Engineer: The target is a DUF1330 domain-containing protein from Cytophagales: METPPKAYLVLDLEVTDPAGMARYREQALPLVVQYGGRTIIRELNPVTLEGDWKPKAFVVHEFKDREAALRFYHSEEYAPLKALRNASTRSNGVLVDGLS

The starting binder is a nanobody, numbered sequentially along its chain: QVQLVESGGGVVQPGRSLRLSCAASGSIFSILAMGWYRQAPGKQRELVASILSSTGSTNYADSVKGRFTISRDNSKNTMYLQMNSLKPEDTAVYYCYALIKEEGYSDAWGIYDYWGQGTQVTVSS

Co-folded model of the target and the binder:
């Protein structure tokens, strides 16, 4: 009966190849949907409040649980798209559980 | 601007069938994916079925596999969900979802998700 907490794939990105990033998003976002995820944050102009971190874009994909997010991330379908993202951006990513 | 309109919901007895439709209209460059979500009272909205435009690949929640079929008519920008062998646990508001590249500037970020307003499906004796 208990539902596992939602999981959040958090990415900060600096686009270095806009055409590559466009190709990535056209293929990756539908795949996120197919694995039960959805984008809940797409911030292209984050406001820096303090510190030296100056993200260019900030994206969060919500998944129903950590297992779903990991199935997406490690899927055969995502592997070439992950490579395309890494070739088209400087990015950092983490996967975290929400409180619920 | 893009609009999704669902139809086909209703009240039916267990074991019966319903067919949901979702029509997309507006300033659409391309539809990248479509799907159906459902939300029962007190529960989280969950993906029921999805279909990718590029490959036609489908995915289904385990609870509906073998009973529900998603399909798409690209000539009409319309998606369907055929729901057979309905059970009381299928009772929910069903939402059409689409991931759409809008007309206008071609950029890395011009892809948005859209939701319909929902259609009620009630399965009860």
């Amino acid at each position: 009966m208990e539902t596992p907490p939602k999981a959040y794939l958090v990415l900060d990105l600096e686009v270095t190849d806009p055409a590559g990033m466009a190709r990535y998003r056209e293929q990756a976002l539908p795949l996120v949907v197919q694995y039960g995820g959805r984008t809940i944050i797409r911030e292209l102009n984050p406001v820096t409040l303090e510190g030296d971190w100056k993200p260019k874009a900030f994206v969060v994909h919500e998944f129903k649980d950590r297992e779903a997010a990991l199935r997406f991330y490690h899927s055969e379908e995502y592997a070439p798209l992950k490579a395309l993202r890494n070739a088209s951006t400087r990015s950092n990513g983490v996967l975290v559980d929400g409180l619920s | 601007q893009v609009q999704l309109v669902e139809s086909g919901g209703g009240v039916v007895q267990p074991g019966r069938s319903l067919r949901l439709s979702c029509a997309a209209s507006g300033s659409i460059f391309s539809i990248l994916a479509m799907g159906w979500y459902r939300q029962a009272p007190g529960k989280q909205r969950e993906l029921v079925a999805s279909i990718l435009s590029s490959t036609g690949s489908t995915n289904y929640a385990d609870s509906v596999k073998g009973r529900f079929t998603i399909s798409r008519d690209n000539s009409k920008n319309t998606m369907y969900l055929q729901m057979n062998s309905l059970k009381p646990e299928d009772t929910a508001v069903y939402y059409c979802y689409a991931l759409i590249k809008e007309e206008g500037y071609s950029d890395a970020w011009g892809i948005y998700d859209y939701w319909g307003q929902g259609t009620q499906v009630t399965v009860s004796s």

Where does it sit?

Analyst: Along the target's helical stretch from M21 to Q34 and the neighboring strands. The binder's CDR1 and CDR2 meet target P30 and Q34, while CDR3 lays W109 among target M21, R25, R42, L44, A57 and V59. All structures and binding outcomes here are computed predictions, not measurements.

Engineer: Every substitution is in the binder. What does S57K+A108P do?

Analyst: It is expected to enhance affinity, and becomes the current lead. In CDR2, S57 only grazes target Q34, whereas K57 packs against it and forms a salt bridge with target E77. In CDR3, P108 keeps alanine's packing on target M21 and A22 and its backbone hydrogen bond to R25. Proline may stiffen the loop, but either substitution could account for the gain.

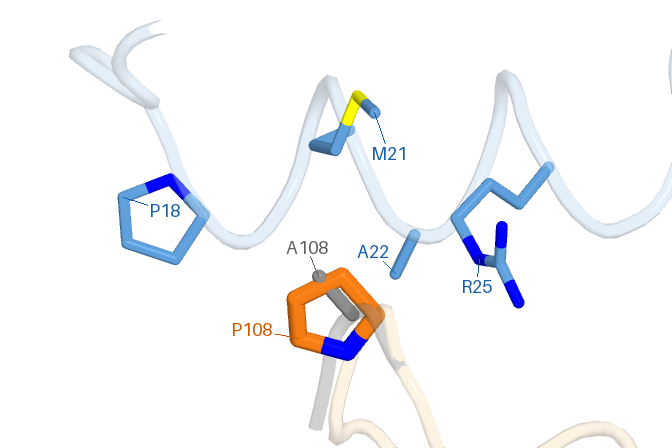
A108P beside target P18, M21, A22 and R25, with the old side chain gray, the new one orange and target residues blue. Dashes in these pictures mark polar contacts in a single prediction; the description keeps to bonds found in a majority of the models.

Engineer: What about P108K?

Analyst: Computed binding goes down. Lysine only brushes target P18 and A22, giving up proline's packing and its backbone bond to R25. A long, charged side chain seems ill suited to this largely nonpolar patch.

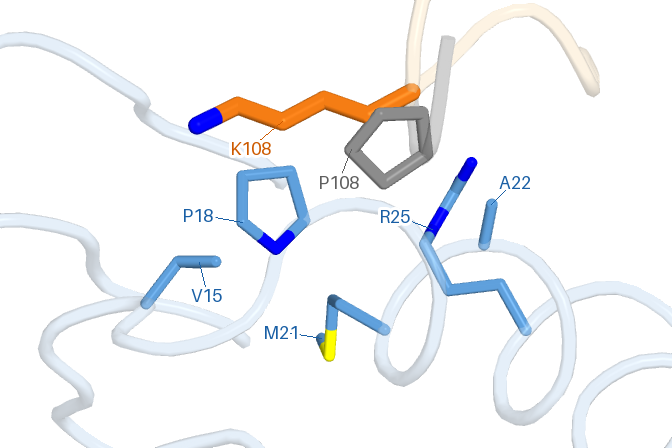
P108K with target V15, P18, M21, A22 and R25.

Engineer: And L99F, in CDR3?

Analyst: It is expected to reduce affinity sharply. Leucine rests on target L29 and P30. With phenylalanine, no reliable binding arrangement emerges, so crowding by the ring is only a guess.

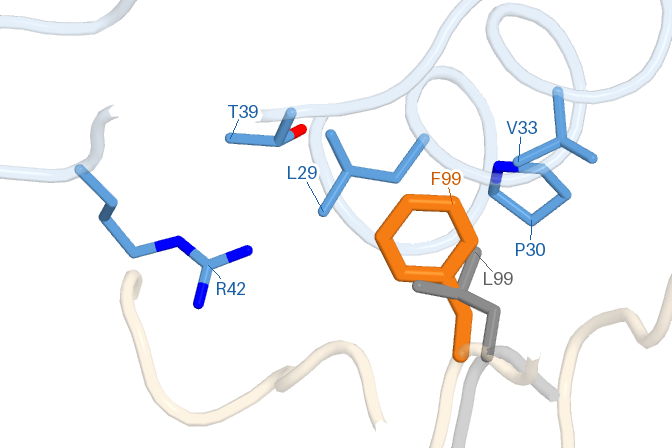
L99F with target L29, P30, V33, T39 and R42.

Engineer: How does L52S fare in CDR2?

Analyst: Computed binding is about level, and the current lead stays. Serine loses most of leucine's packing on target P30 and Q34. Meanwhile binder A33 meets target P30 and binder S50 hydrogen-bonds to the backbone of target V33, which may compensate.

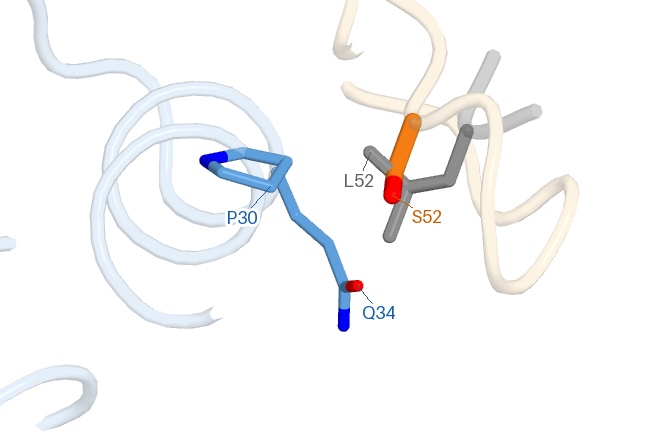
L52S with target P30 and Q34.

Engineer: What happens with L52T+L99F?

Analyst: Computed binding goes down steeply. The complex is too uncertain to say what replaces either leucine's packing. L99F does this alone, so the trial says little about threonine.

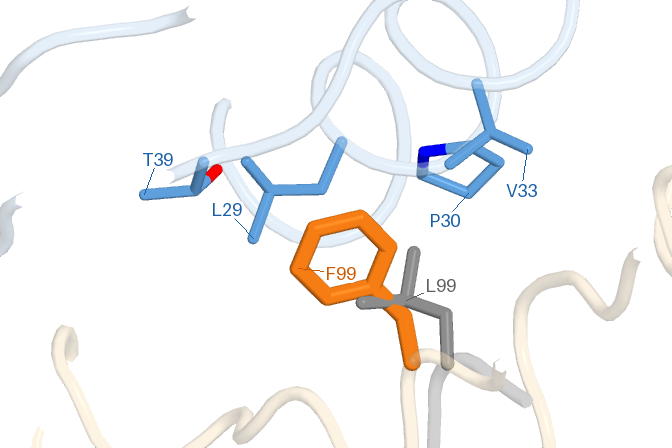
L99F with target L29, P30, V33 and T39.

Engineer: And S50M+S106F?

Analyst: Expected affinity hardly moves, so neither is kept. Both serines only skim the target. M50 in CDR2 now packs on target V33 and Q34, and F106 in CDR3 on target P18, A19 and A22. Extra contact need not improve the prediction.

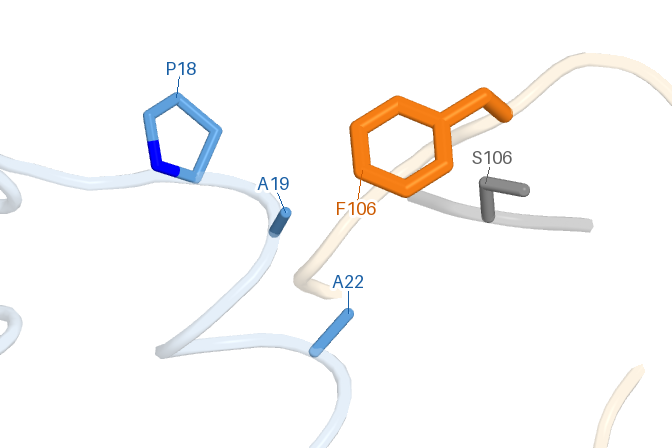
S106F with target P18, A19 and A22.

Engineer: What does D113E do in CDR3?

Analyst: Computed binding goes up, and this design becomes the current lead. Aspartate has no consistent target contact. Glutamate, one carbon longer, hydrogen-bonds to target T39 and forms a salt bridge with R42. That reach appears to outweigh the contacts binder I111 and Y112 lose with R42.

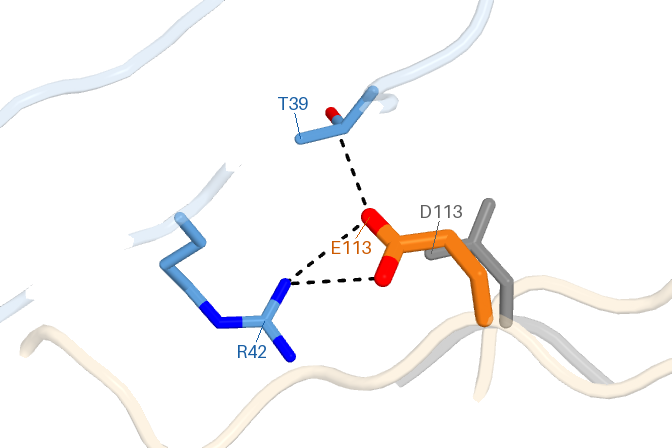
D113E with target T39 and R42.

Engineer: How about P108I?

Analyst: It is expected to reduce affinity. Isoleucine keeps proline's contacts, which in the current lead include target P18, and adds target V15. However, binder W109 loses its own packing on V15. The neighbors may compete for space, or the loop may miss proline's rigidity.

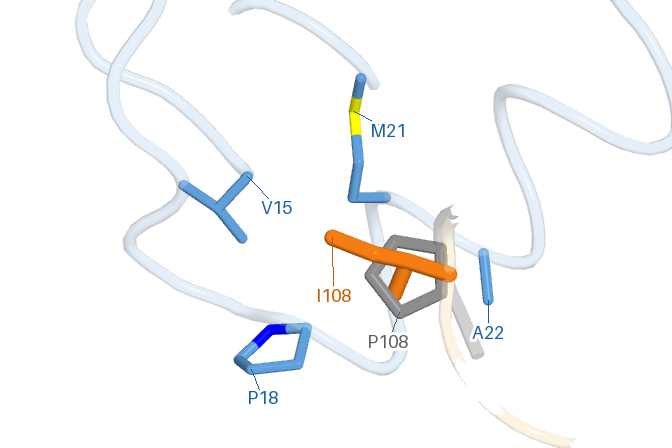
P108I with target V15, P18, M21 and A22.

Engineer: And W109N?

Analyst: Computed binding goes down. Tryptophan spans target V15, M21, R25, R42, L44, A57 and V59, while asparagine holds only R25. Binder P108 also loses much of its contact. A small polar group presumably cannot fill this mostly hydrophobic pocket.

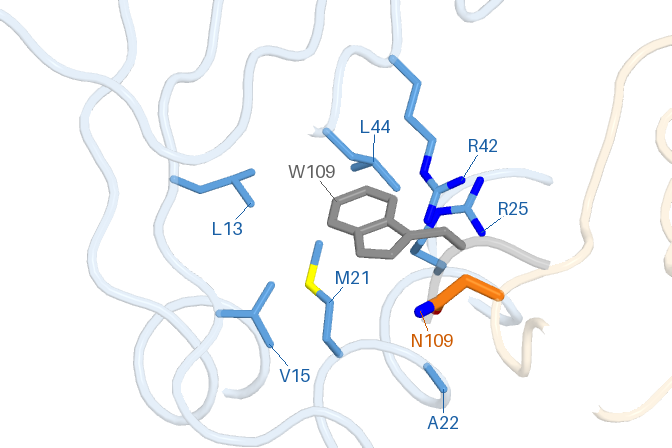
W109N with target L13, V15, M21, A22, R25, R42 and L44.

Engineer: What comes of L52Y+K101R?

Analyst: The pair is expected to reduce affinity greatly. Tyrosine gains a hydrogen bond to the backbone of target Q34 but loses the packing on V33 that L52 has in the current lead. In CDR3, arginine trades lysine's salt bridge with target E26 for a hydrogen bond to the A22 backbone. Binder E113 also loses its bridge to target R42. The lost charge pairs may matter, though neither substitution is isolated.

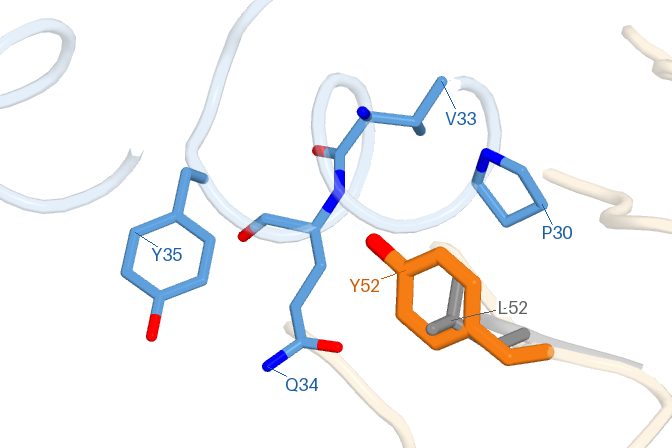
L52Y with target P30, V33, Q34 and Y35.

Engineer: What about L52I?

Analyst: Computed binding is essentially unchanged, and leucine stays. Isoleucine, similar in size and equally nonpolar, covers the same target P30, V33 and Q34.

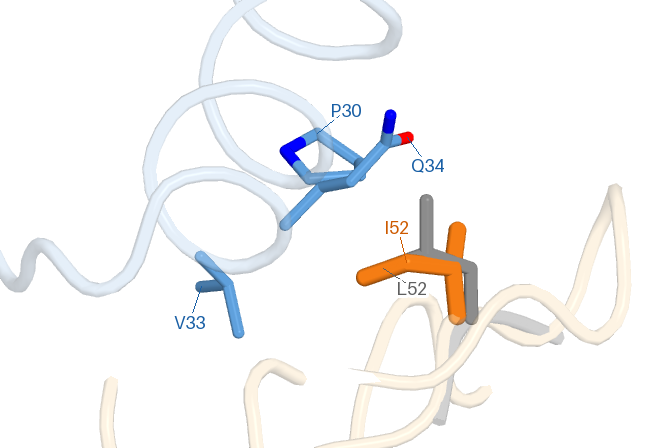
L52I with target P30, V33 and Q34.

Engineer: And I111V, in CDR3?

Analyst: This one is expected to reduce affinity. Isoleucine packs on target R25, E26 and L29. Valine keeps the latter two but swaps packing on R25 for a backbone hydrogen bond. The missing carbon probably leaves the helix less well covered.

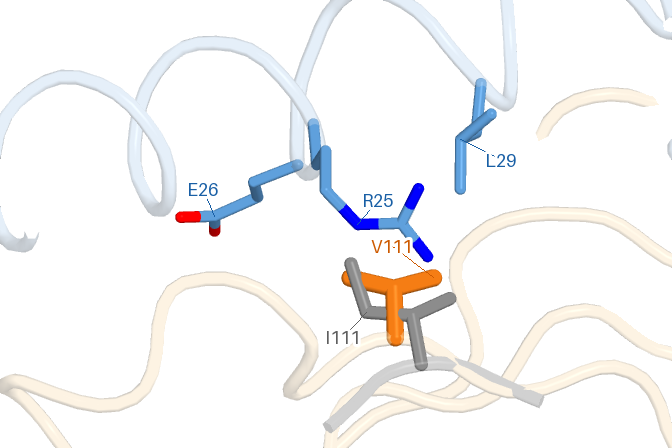
I111V with target R25, E26 and L29.

Engineer: Does G110D, next door, change anything?

Analyst: Computed binding holds steady, so the current lead stands. Neither glycine nor aspartate makes lasting contact with the target.

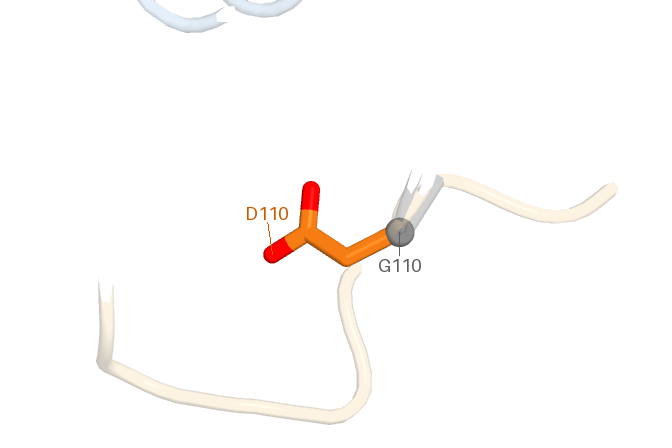
G110D, with no target residue close enough to draw.

Engineer: How does L52F+Y97R fare?

Analyst: Computed binding goes down by a wide margin. F52 keeps leucine's contacts. At the base of CDR3, Y97 lightly touches target V33 and R38, whereas R97 packs on V33. Binder Y37 loses target R38, and binder K57 its bridge to target E77. Placing a positive charge near R38 could be unfavorable, but the bulkier F52 may contribute too.

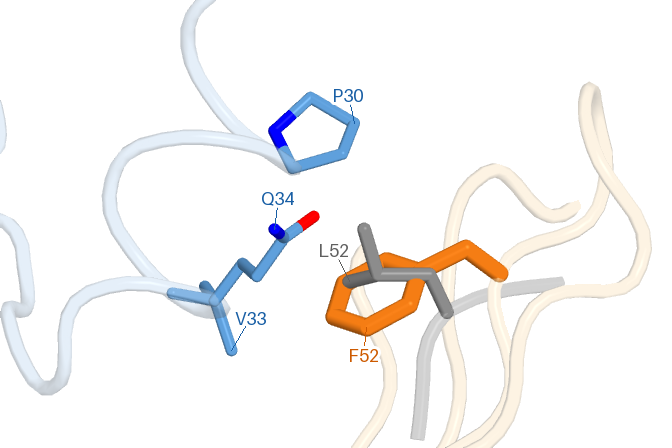
L52F with target P30, V33 and Q34.

Engineer: And L99M?

Analyst: It is expected to reduce affinity strongly. Methionine still packs on target L29 and P30, but binder L32, A33 and Y37 lose target P30, V33 and R38, respectively. Together with L99F, this suggests that leucine's particular shape helps seat the surrounding interface.

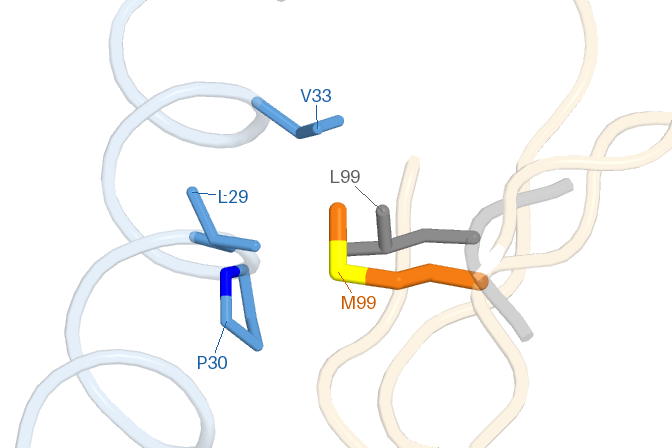
L99M with target L29, P30 and V33.

Engineer: What does I28N+G110D do?

Analyst: It is expected to enhance affinity, and both carry forward into the current lead. Neither position 28, in CDR1, nor 110 holds a steady target contact before or after. Elsewhere, binder I111 gains a backbone hydrogen bond to target R25, and binder E113 packs on target T39. G110D alone is neutral, which points to I28N or the combination, but direct contacts don't explain the gain.

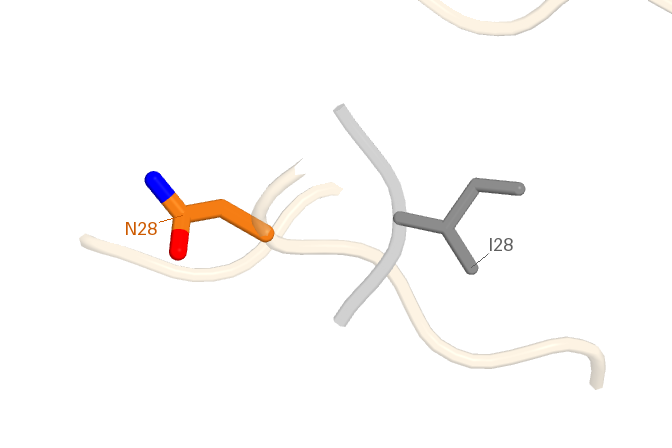
I28N, with the old binder overlaid on the new pose and no target residue close enough to draw.

Engineer: How about A33S+Y112W?

Analyst: Computed binding goes down a long way. In CDR1, alanine packs on target V33, while serine meets P30 instead. In CDR3, tryptophan packs on target R42, which tyrosine only grazes. Binder framework residues R45 and L47 lose target K6 and G36, hinting at a shifted fit that cannot be pinned on either substitution.

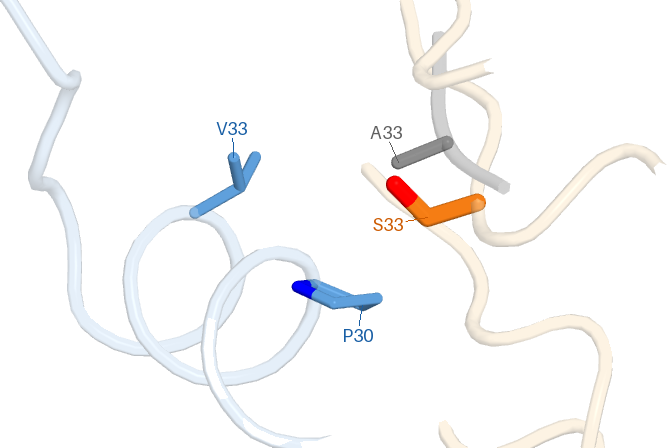
A33S with target P30 and V33.

Engineer: And I111R+Y112E?

Analyst: These are expected to reduce affinity substantially. E112 goes beyond tyrosine's light touch, forming salt bridges with target R25 and R42 and packing on L29. But R111 merely brushes R42, abandoning isoleucine's hold on target R25, E26 and L29, and binder E113 loses its packing on target T39. The new charge pairs apparently cannot offset those losses.

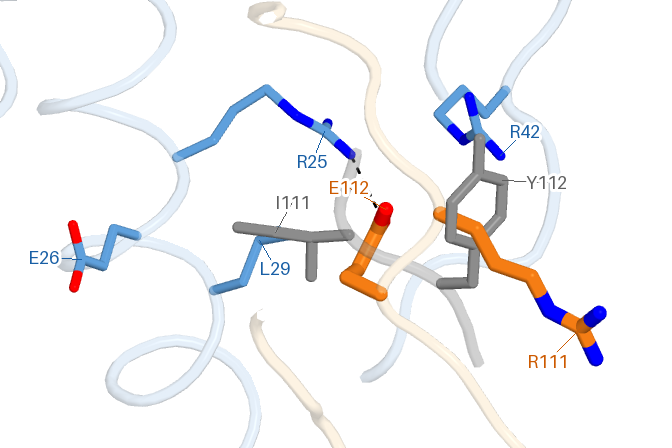
I111R+Y112E with target R25, E26, L29 and R42.

Engineer: Which design comes out best overall?

Analyst: The one carrying I28N+S57K+A108P+G110D+D113E. Its interface is confidently modelled, and its computed binding is far above the starting design's.

Its sequence is: QVQLVESGGGVVQPGRSLRLSCAASGSNFSILAMGWYRQAPGKQRELVASILSSTGKTNYADSVKGRFTISRDNSKNTMYLQMNSLKPEDTAVYYCYALIKEEGYSDPWDIYEYWGQGTQVTVSS

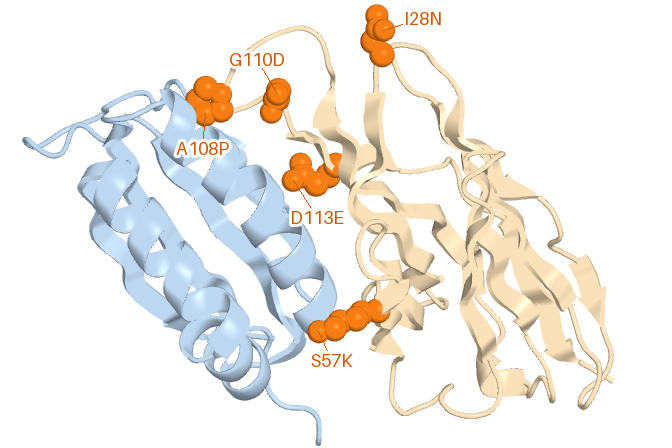
The whole final complex, with the target pale blue, the binder pale orange and side chains that differ from the start as orange spheres.

Engineer: So what does this target want from a binder?

Analyst: The predictions favor a closely fitted hydrophobic center, mostly from CDR3. That means leucine at 99 against target L29 and P30, proline at 108 beside target M21 and A22, tryptophan at 109 in the pocket, and isoleucine at 111 along target R25, E26 and L29.

Around that center, they favor charges with enough reach, most clearly glutamate at 113 for target T39 and R42. Binder K101 pairs with target E26, and binder K57 packs on target Q34, though its bridge to E77 does not persist. Neither lysine is tested alone, and the benefit that comes with binder N28 and D110 looks indirect.

Binder position 52 tolerates serine or isoleucine, while aromatics there appear only in pairs predicted to bind far worse. The predictions argue against phenylalanine or methionine at 99, lysine or isoleucine at 108, smaller residues at 109 or 111, and gaining new contacts at the expense of the central packing.